# Minibinder changes against a polymerase beta nucleotidyltransferase domain

Target, a polymerase beta nucleotidyltransferase domain-containing protein from the PVC group: MDDLSDIIERLVESEVDFVLVGGLAAVTHGSSMTTQDIDICCDFSSKNLLRIQAALAGLHPVHRMTTHQVPLELTETNSQALKNLYLDTDWGQLDCLGEILGLGSFEEVKQRSETIVLDGMECLILRIDALITAKEAMSRPKDIETIKQLKAIQRENT

Starting binder, 92 residues: DEEEEKEERKAFVEQWIEELEELIDELEEEEDEEIAEKLRELLEDFRDGKLSPSELAEALEKLRKETTSSKAFNEVYRAMMGLVGYFLPGGF

Predicted structure:
Amino acid sequence: MDDLSDIIERLVESEVDFVLVGGLAAVTHGSSMTTQDIDICCDFSSKNLLRIQAALAGLHPVHRMTTHQVPLELTETNSQALKNLYLDTDWGQLDCLGEILGLGSFEEVKQRSETIVLDGMECLILRIDALITAKEAMSRPKDIETIKQLKAIQRENT
Amino acid sequence: DEEEEKEERKAFVEQWIEELEELIDELEEEEDEEIAEKLRELLEDFRDGKLSPSELAEALEKLRKETTSSKAFNEVYRAMMGLVGYFLPGGF
């Protein structure tokens, strides 16, 4: 079991409310891209964010956007204004997004997700059409090949 | 409501202040006292709720365009833009 599946298992066991997005979602749909990072969209209530922190216990989570590796230390108060968390852990990078450009809020993202089984665990993944929409909205050159692959997969499945 | 959100944001930002101030101090010592003071003022205004995350991002980008790139400046710019990214809609 790789470190990515282990982080996801932690999130599921801690009852975090989330949807898999980004590169891992693309690979799960059949894209050939390589990813070492986990991207999720999740509810940004303080309760859910504190569950994420609990899921990462012992993995030394730090904010990846700083040079000093500031530890993840959330409270009910300091988590209330956040819209994203960008983390490094002993098992890899975890990015948590409260809204997705092109899709909207976590509730809207959930409506465009589906259940999958990953290593024996049920979790939500962004549907392939929504993933394409979000990547197109970001308009990044690095996503061009992945978008082409996802569109080809989508055409075969219809 | 608005005051509550500013206090909540400040509580998170406080965890980053020591690093950001150290980076600004290094910039001041190595290169440009004027730019370091502008960055310090932006940080203080953001911390105190006088600037929104969007306003800070805009001010940092304007300053980046007006400033000759250097290692010290780029370190401060990236750290402050990284902090802003926790408060604005993001992407994967």
């Amino acid at each position: 079991m790789d470190d990515l599946s282990d982080i996801i298992e932690r999130l599921v066991e801690s009852e975090v409310d989330f949807v898999l997005v980004g590169g891992l979602a693309a690979v799960t749909h059949g894209s050939s891209m390589t990813t070492q990072d986990i991207d999720i969209c999740c509810d940004f209530s303080s309760k859910n964010l504190l569950r994420i922190q609990a899921a990462l216990a012992g993995l030394h989570p730090v904010h990846r956007m700083t040079t000093h590796q500031v530890p993840l230390e959330l409270t009910e108060t300091n988590s209330q204004a956040l819209k994203n968390l960008y983390l490094d852990t002993d098992w890899g990078q975890l990015d948590c997004l409260g809204e997705i450009l092109g899709l909207g809020s976590f509730e809207e993202v959930k409506q465009r997700s589906e259940t999958i089984v990953l290593d024996g665990m049920e979790c939500l993944i962004l549907r392939i059409d929504a993933l394409i929409t979000a990547k197109e909205a970001m308009s990044r050159p690095k996503d061009i090949e992945t978008i082409k692959q996802l569109k080809a997969i989508q055409r075969e499945n219809t | 409501d608005e005051e509550e959100e500013k206090e909540e944001r400040k509580a998170f930002v406080e965890q980053w202040i020591e690093e950001l101030e150290e980076l600004i101090d290094e910039l001041e010592e190595e290169e440009d006292e004027e730019i370091a003071e502008k960055l310090r003022e932006l940080l203080e205004d953001f911390r105190d709720g006088k600037l929104s995350p969007s306003e800070l991002a805009e001010a940092l980008e304007k300053l980046r365009k007006e400033t000759t790139s250097s290692k010290a400046f780029n370190e401060v710019y990236r750290a402050m833009m990284g902090l802003v990214g926790y408060f604005l809609p993001g992407g994967f």

The binder's helix 1 lay along the target's His63–His68 and Asn78–Leu82 stretches. Helix 4 met target Lys83–Tyr86, and the binder's tail reached a largely nonpolar pocket including Val21, Leu97, Ile100 and Met138. All structures and binding outcomes were computed, and none was tested experimentally.

## 1. p.Glu8Ala and p.Glu19Phe

Checked in silico, this pair looked like an upgrade and was carried forward. In helix 1, Ala8 kept glutamate's contact with target Gln80. Phe19 gave up hydrogen bonds to target Thr67 but still lay against His68, a plausible partner for an aromatic ring. Neither change was isolated.

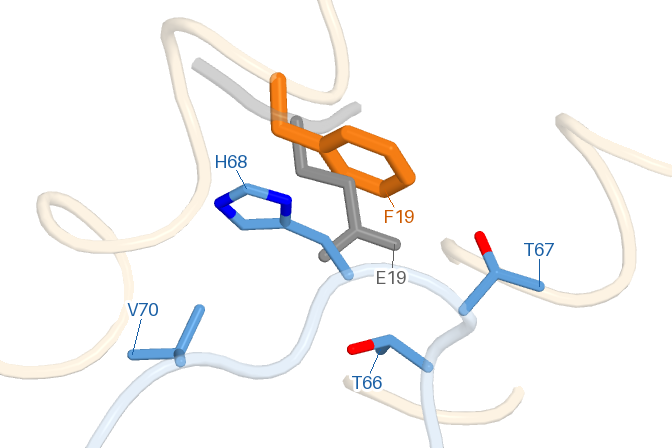
p.Glu19Phe beside target Thr66, Thr67, His68 and Val70, with the old side chain gray, the new one orange and target residues blue. Throughout, dashed lines are the polar contacts of just the one model drawn; the discussion ignores those that don't recur across predictions.

## 2. p.Gly85Lys and p.Pro89Ala

With these changes, the binder was expected to bind far less tightly. Its pose shifted, and position 85 in helix 4 lost its backbone hydrogen bond to target Asn84. A small glycine and a rigid proline may have shaped the turn into the tail.

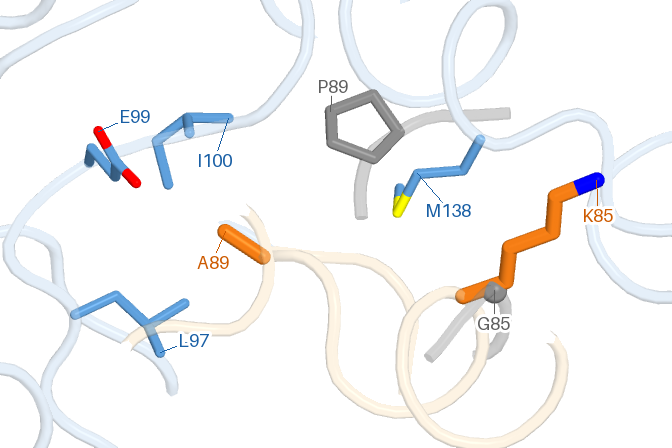
p.Gly85Lys and p.Pro89Ala near target Leu97, Glu99, Ile100 and Met138, with the old binder laid onto the new pose.

## 3. p.Arg9Pro and p.Gly91Phe

Predicted affinity went down, although Phe91 in the tail gained packing against target Leu101 and Met138. Position 9 only grazed target Ala81 either way, but proline may have strained helix 1.

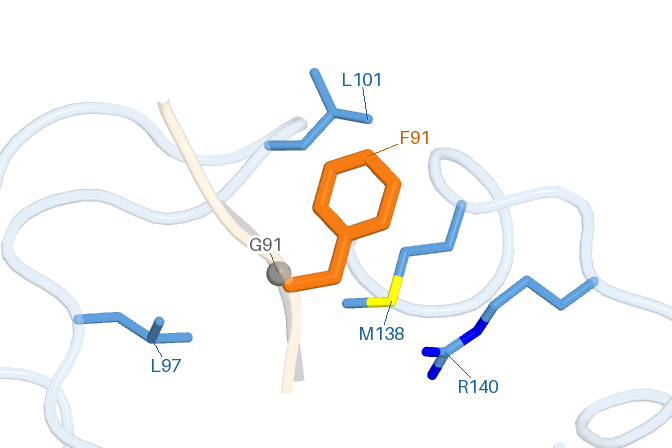
p.Gly91Phe near target Leu97, Leu101, Met138 and Arg140.

## 4. p.Glu5Pro and p.Pro89Leu

This pair appeared to impair modelled binding severely, leaving no reliable placement on the target. Both original residues had made only glancing contacts, so the cause may have been backbone shape, in helix 1 or the tail.

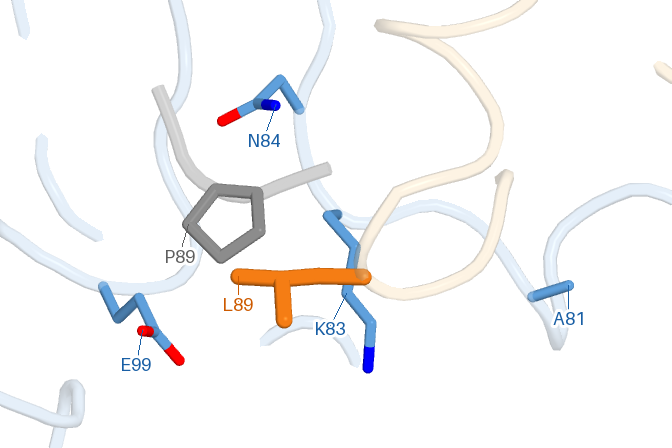
p.Pro89Leu near target Lys83, Asn84 and Glu99, with the variant laid onto the earlier pose.

## 5. p.Leu83Val and p.Phe87Arg

Against the best design so far, this variant likely lost heavily on predicted binding, and its pose was uncertain. In helix 4, Leu83 had only brushed target Thr66, while Phe87 had rested on Ala81 and Leu82. Arginine's charge probably suited that nonpolar patch poorly, and valine is also less favorable in helices.

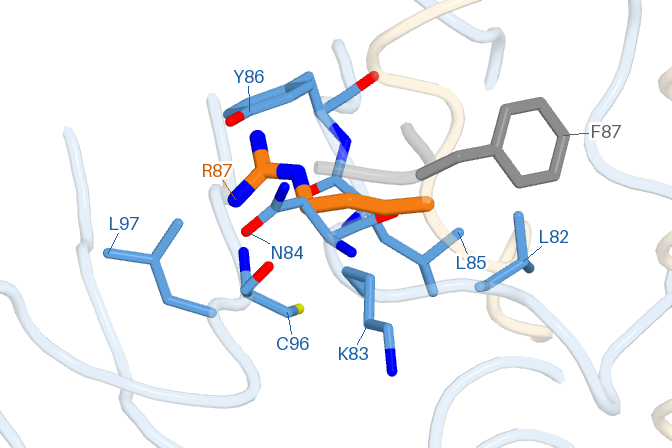
p.Phe87Arg near target Leu82, Lys83, Asn84 and Tyr86, with the variant laid onto the earlier pose.

## 6. p.Leu88His and p.Phe92Val

This binder was a weaker predicted hit than the best design so far. His88 preserved the backbone hydrogen bond to target Asn84. Phe92 had filled the target pocket, whereas the smaller valine left it and bonded through its backbone to target Tyr86, a possible source of the loss.

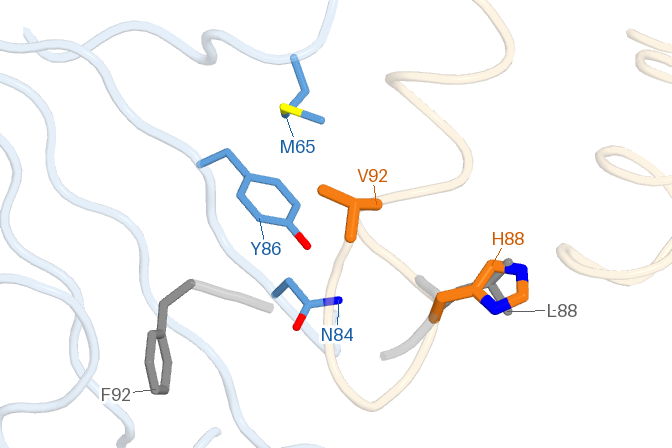
p.Leu88His and p.Phe92Val near target Met65, Asn84 and Tyr86, with the old binder laid onto the new pose.

## 7. p.Ala8Lys and p.Gly91Ser

Checked computationally, these changes looked like a downgrade. Lys8 added a hydrogen bond to target Gln80, and Ser91 sat more closely against Met138, so the contacts did not explain the result.

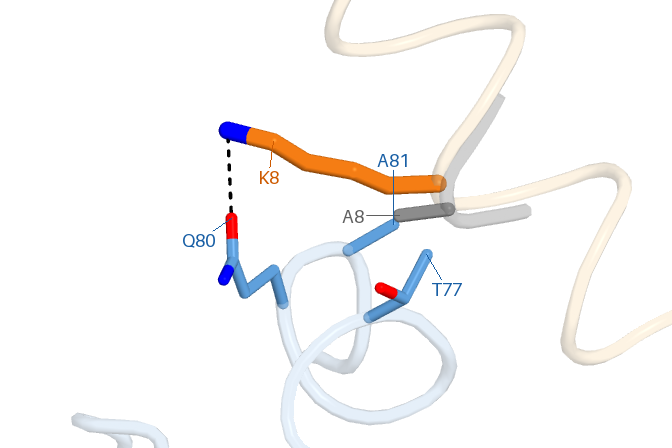
p.Ala8Lys near target Thr77, Gln80 and Ala81.

## 8. p.Trp16His and p.Leu23Asp

With these helix 1 changes, the binder was expected to bind more tightly, and this became the best design so far. His16 kept tryptophan's packing against target His63, Thr66 and Val70 and added a hydrogen bond to Thr66. Leu23 had lacked a steady partner, but Asp23 hydrogen-bonded to target His68. Binder Leu20 and Leu83 also settled against His68 and Thr66, respectively. Polar groups seemed to suit this threonine- and histidine-rich loop, though the credit could not be divided.

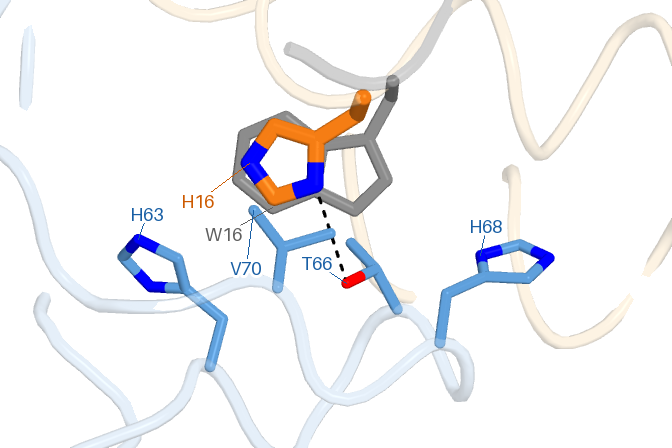
p.Trp16His near target His63, Thr66, His68 and Val70.

## 9. p.Tyr86Thr and p.Gly91Met

Computed affinity fell sharply. Binder Tyr86 had packed against target His63, Met65, Leu82, Leu85 and Tyr86 while hydrogen-bonding to the backbone of Arg64, Met65 and Tyr86. Threonine kept only the Leu82 packing and the backbone bonds to Lys83 and Asn84, probably being too short for the rest. Met91's new contacts with target Leu101, Met138 and Arg140 did not compensate.

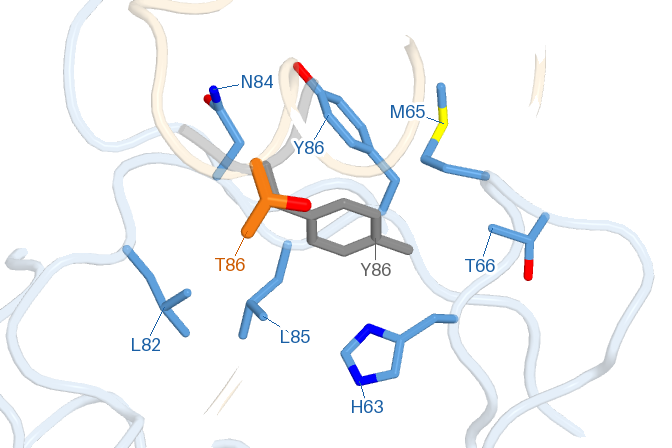
p.Tyr86Thr near target His63, Met65, Leu82, Leu85 and Tyr86.

## 10. p.Ala11His and p.Gly91Asn

This pair appeared to have little effect on predicted binding and was not kept. His11 in helix 1 reached target Thr77 as well as Asn78, and Asn91 leaned on Met138. The extra contact brought no evident benefit.

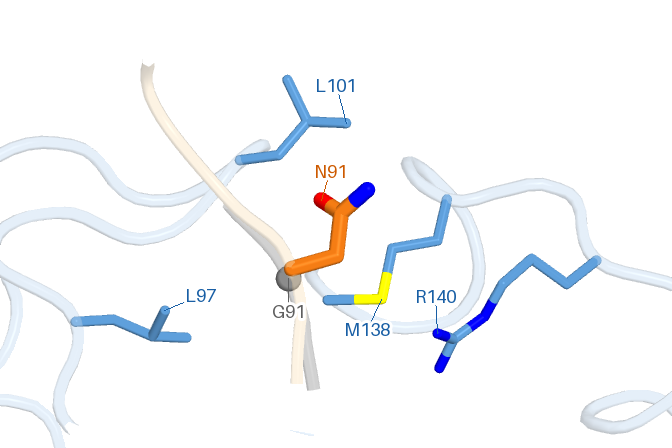
p.Gly91Asn near target Leu97, Leu101, Met138 and Arg140.

## 11. p.His16Lys and p.Gly85Leu

In the predictions, this variant likely lost to the best design so far by a wide margin. Lys16 retained histidine's packing but not its hydrogen bond to target Thr66. Leu85 gained contact with target Met65, while binder Leu20 and Leu83 lost their packing. A larger residue at 85 may have displaced its neighbors.

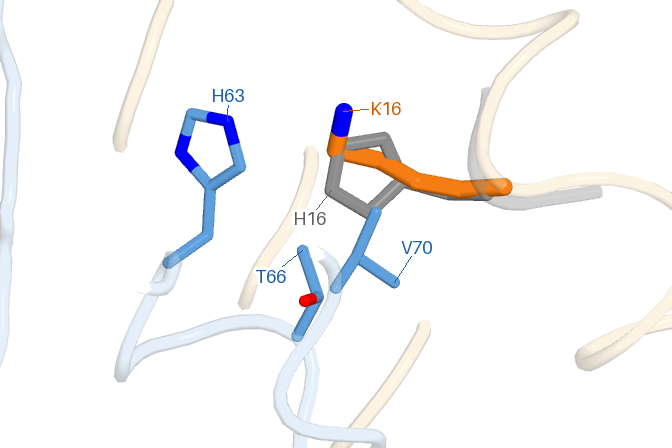
p.His16Lys near target His63, Thr66 and Val70.

## 12. p.Phe12Ser and p.Asp23Leu

This binder was a weaker computed hit. Phe12 in helix 1 had covered target His63 and Leu82, but the small serine touched only Asn78. Leucine at 23 could not hydrogen-bond to target His68, and binder Phe19 and Leu20 also lost that partner. Either change could have loosened the helix's hold.

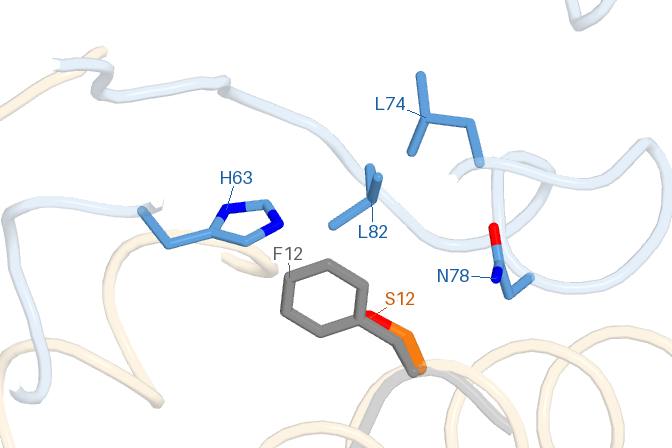
p.Phe12Ser near target His63, Leu74, Asn78 and Leu82.

## 13. p.Asp23Glu and p.Phe92Gln

Checked in silico, this pair looked like a wash and was not kept. Glu23 preserved the acidic contact with target His68. Gln92 traded all the pocket packing for a hydrogen bond to target Arg140, suggesting that phenylalanine was not essential there.

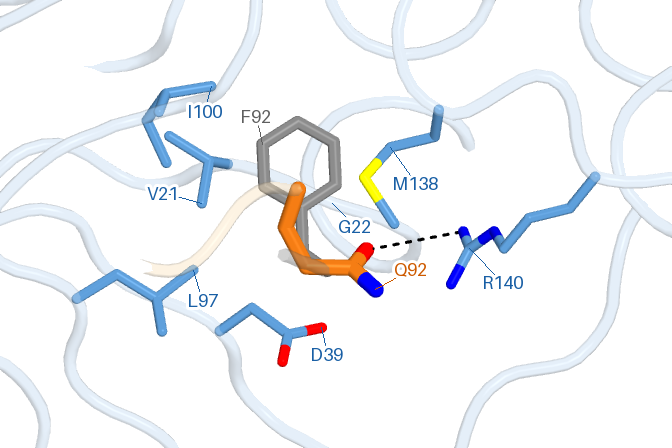
p.Phe92Gln near target Val21, Leu97, Ile100, Met138 and Arg140.

## 14. p.Asp23Tyr and p.Phe87Met

With these changes, the binder was expected to bind less tightly. Tyr23 still touched target His68 but hydrogen-bonded to Thr67 instead. Met87 only skimmed target Ala81 and Lys83, and binder Tyr86 lost contact with Leu82. Flexible methionine probably covered this patch less well than a flat ring.

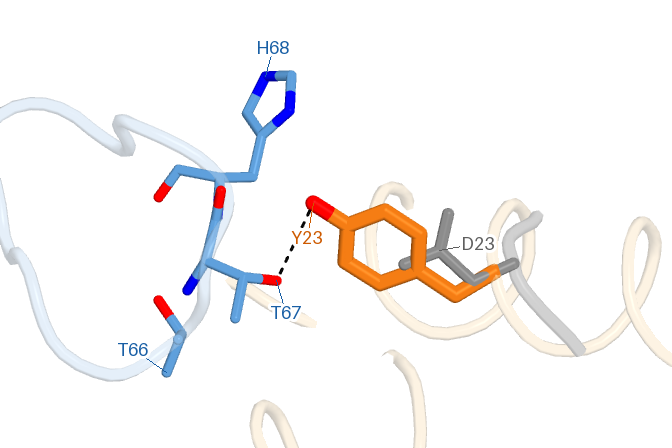
p.Asp23Tyr near target Thr66, Thr67 and His68.

## 15. p.Arg9Lys and p.Ala79Val

Predicted affinity dropped. Lys9, like arginine, hardly met target Ala81. Val79 in helix 4 pressed against target Thr66 and Thr67, while binder Leu20 and Asp23 lost their packing on His68. The added bulk may have nudged that loop away from helix 1.

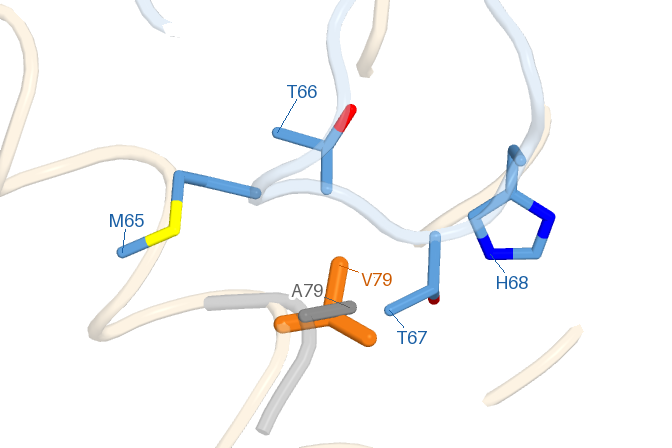
p.Ala79Val near target Met65, Thr66, Thr67 and His68.

## The best design and what the target favored

Variant 8 was the best overall, with a confidently modelled interface and better predicted binding than the start. It carried p.Glu8Ala, p.Trp16His, p.Glu19Phe and p.Leu23Asp.

Final binder: DEEEEKEARKAFVEQHIEFLEEDIDELEEEEDEEIAEKLRELLEDFRDGKLSPSELAEALEKLRKETTSSKAFNEVYRAMMGLVGYFLPGGF

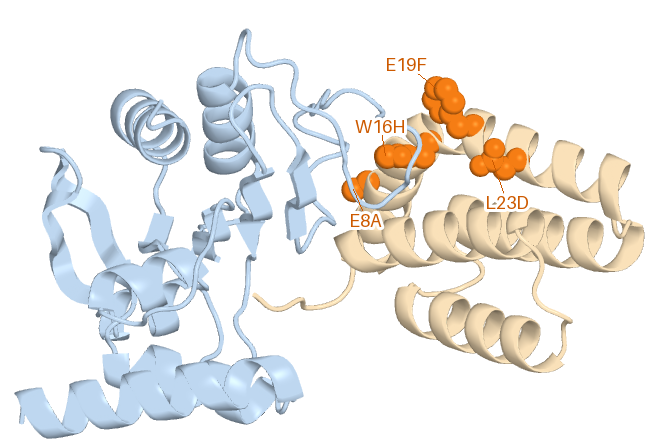
The final complex, with the target pale blue, the binder pale orange and side chains that differ from the start as orange spheres.

Because changes came in pairs, preferences at single positions remained inferences. The predictions favored aromatic side chains at binder positions 12, 86 and 87, around target His63 and Leu82, with Tyr86 also supplying hydrogen bonds. Along the target's Thr66–Val70 loop, they favored histidine at 16, phenylalanine at 19 and an acid at 23 facing His68. Phenylalanine at 92 filled the target pocket, although glutamine reaching Arg140 seemed tolerated.

The predictions argued against prolines in helix 1, added bulk at Ala79 or Gly85, and replacing Pro89. No variant with a side chain added at Gly91 improved predicted binding, despite closer contact with target Met138.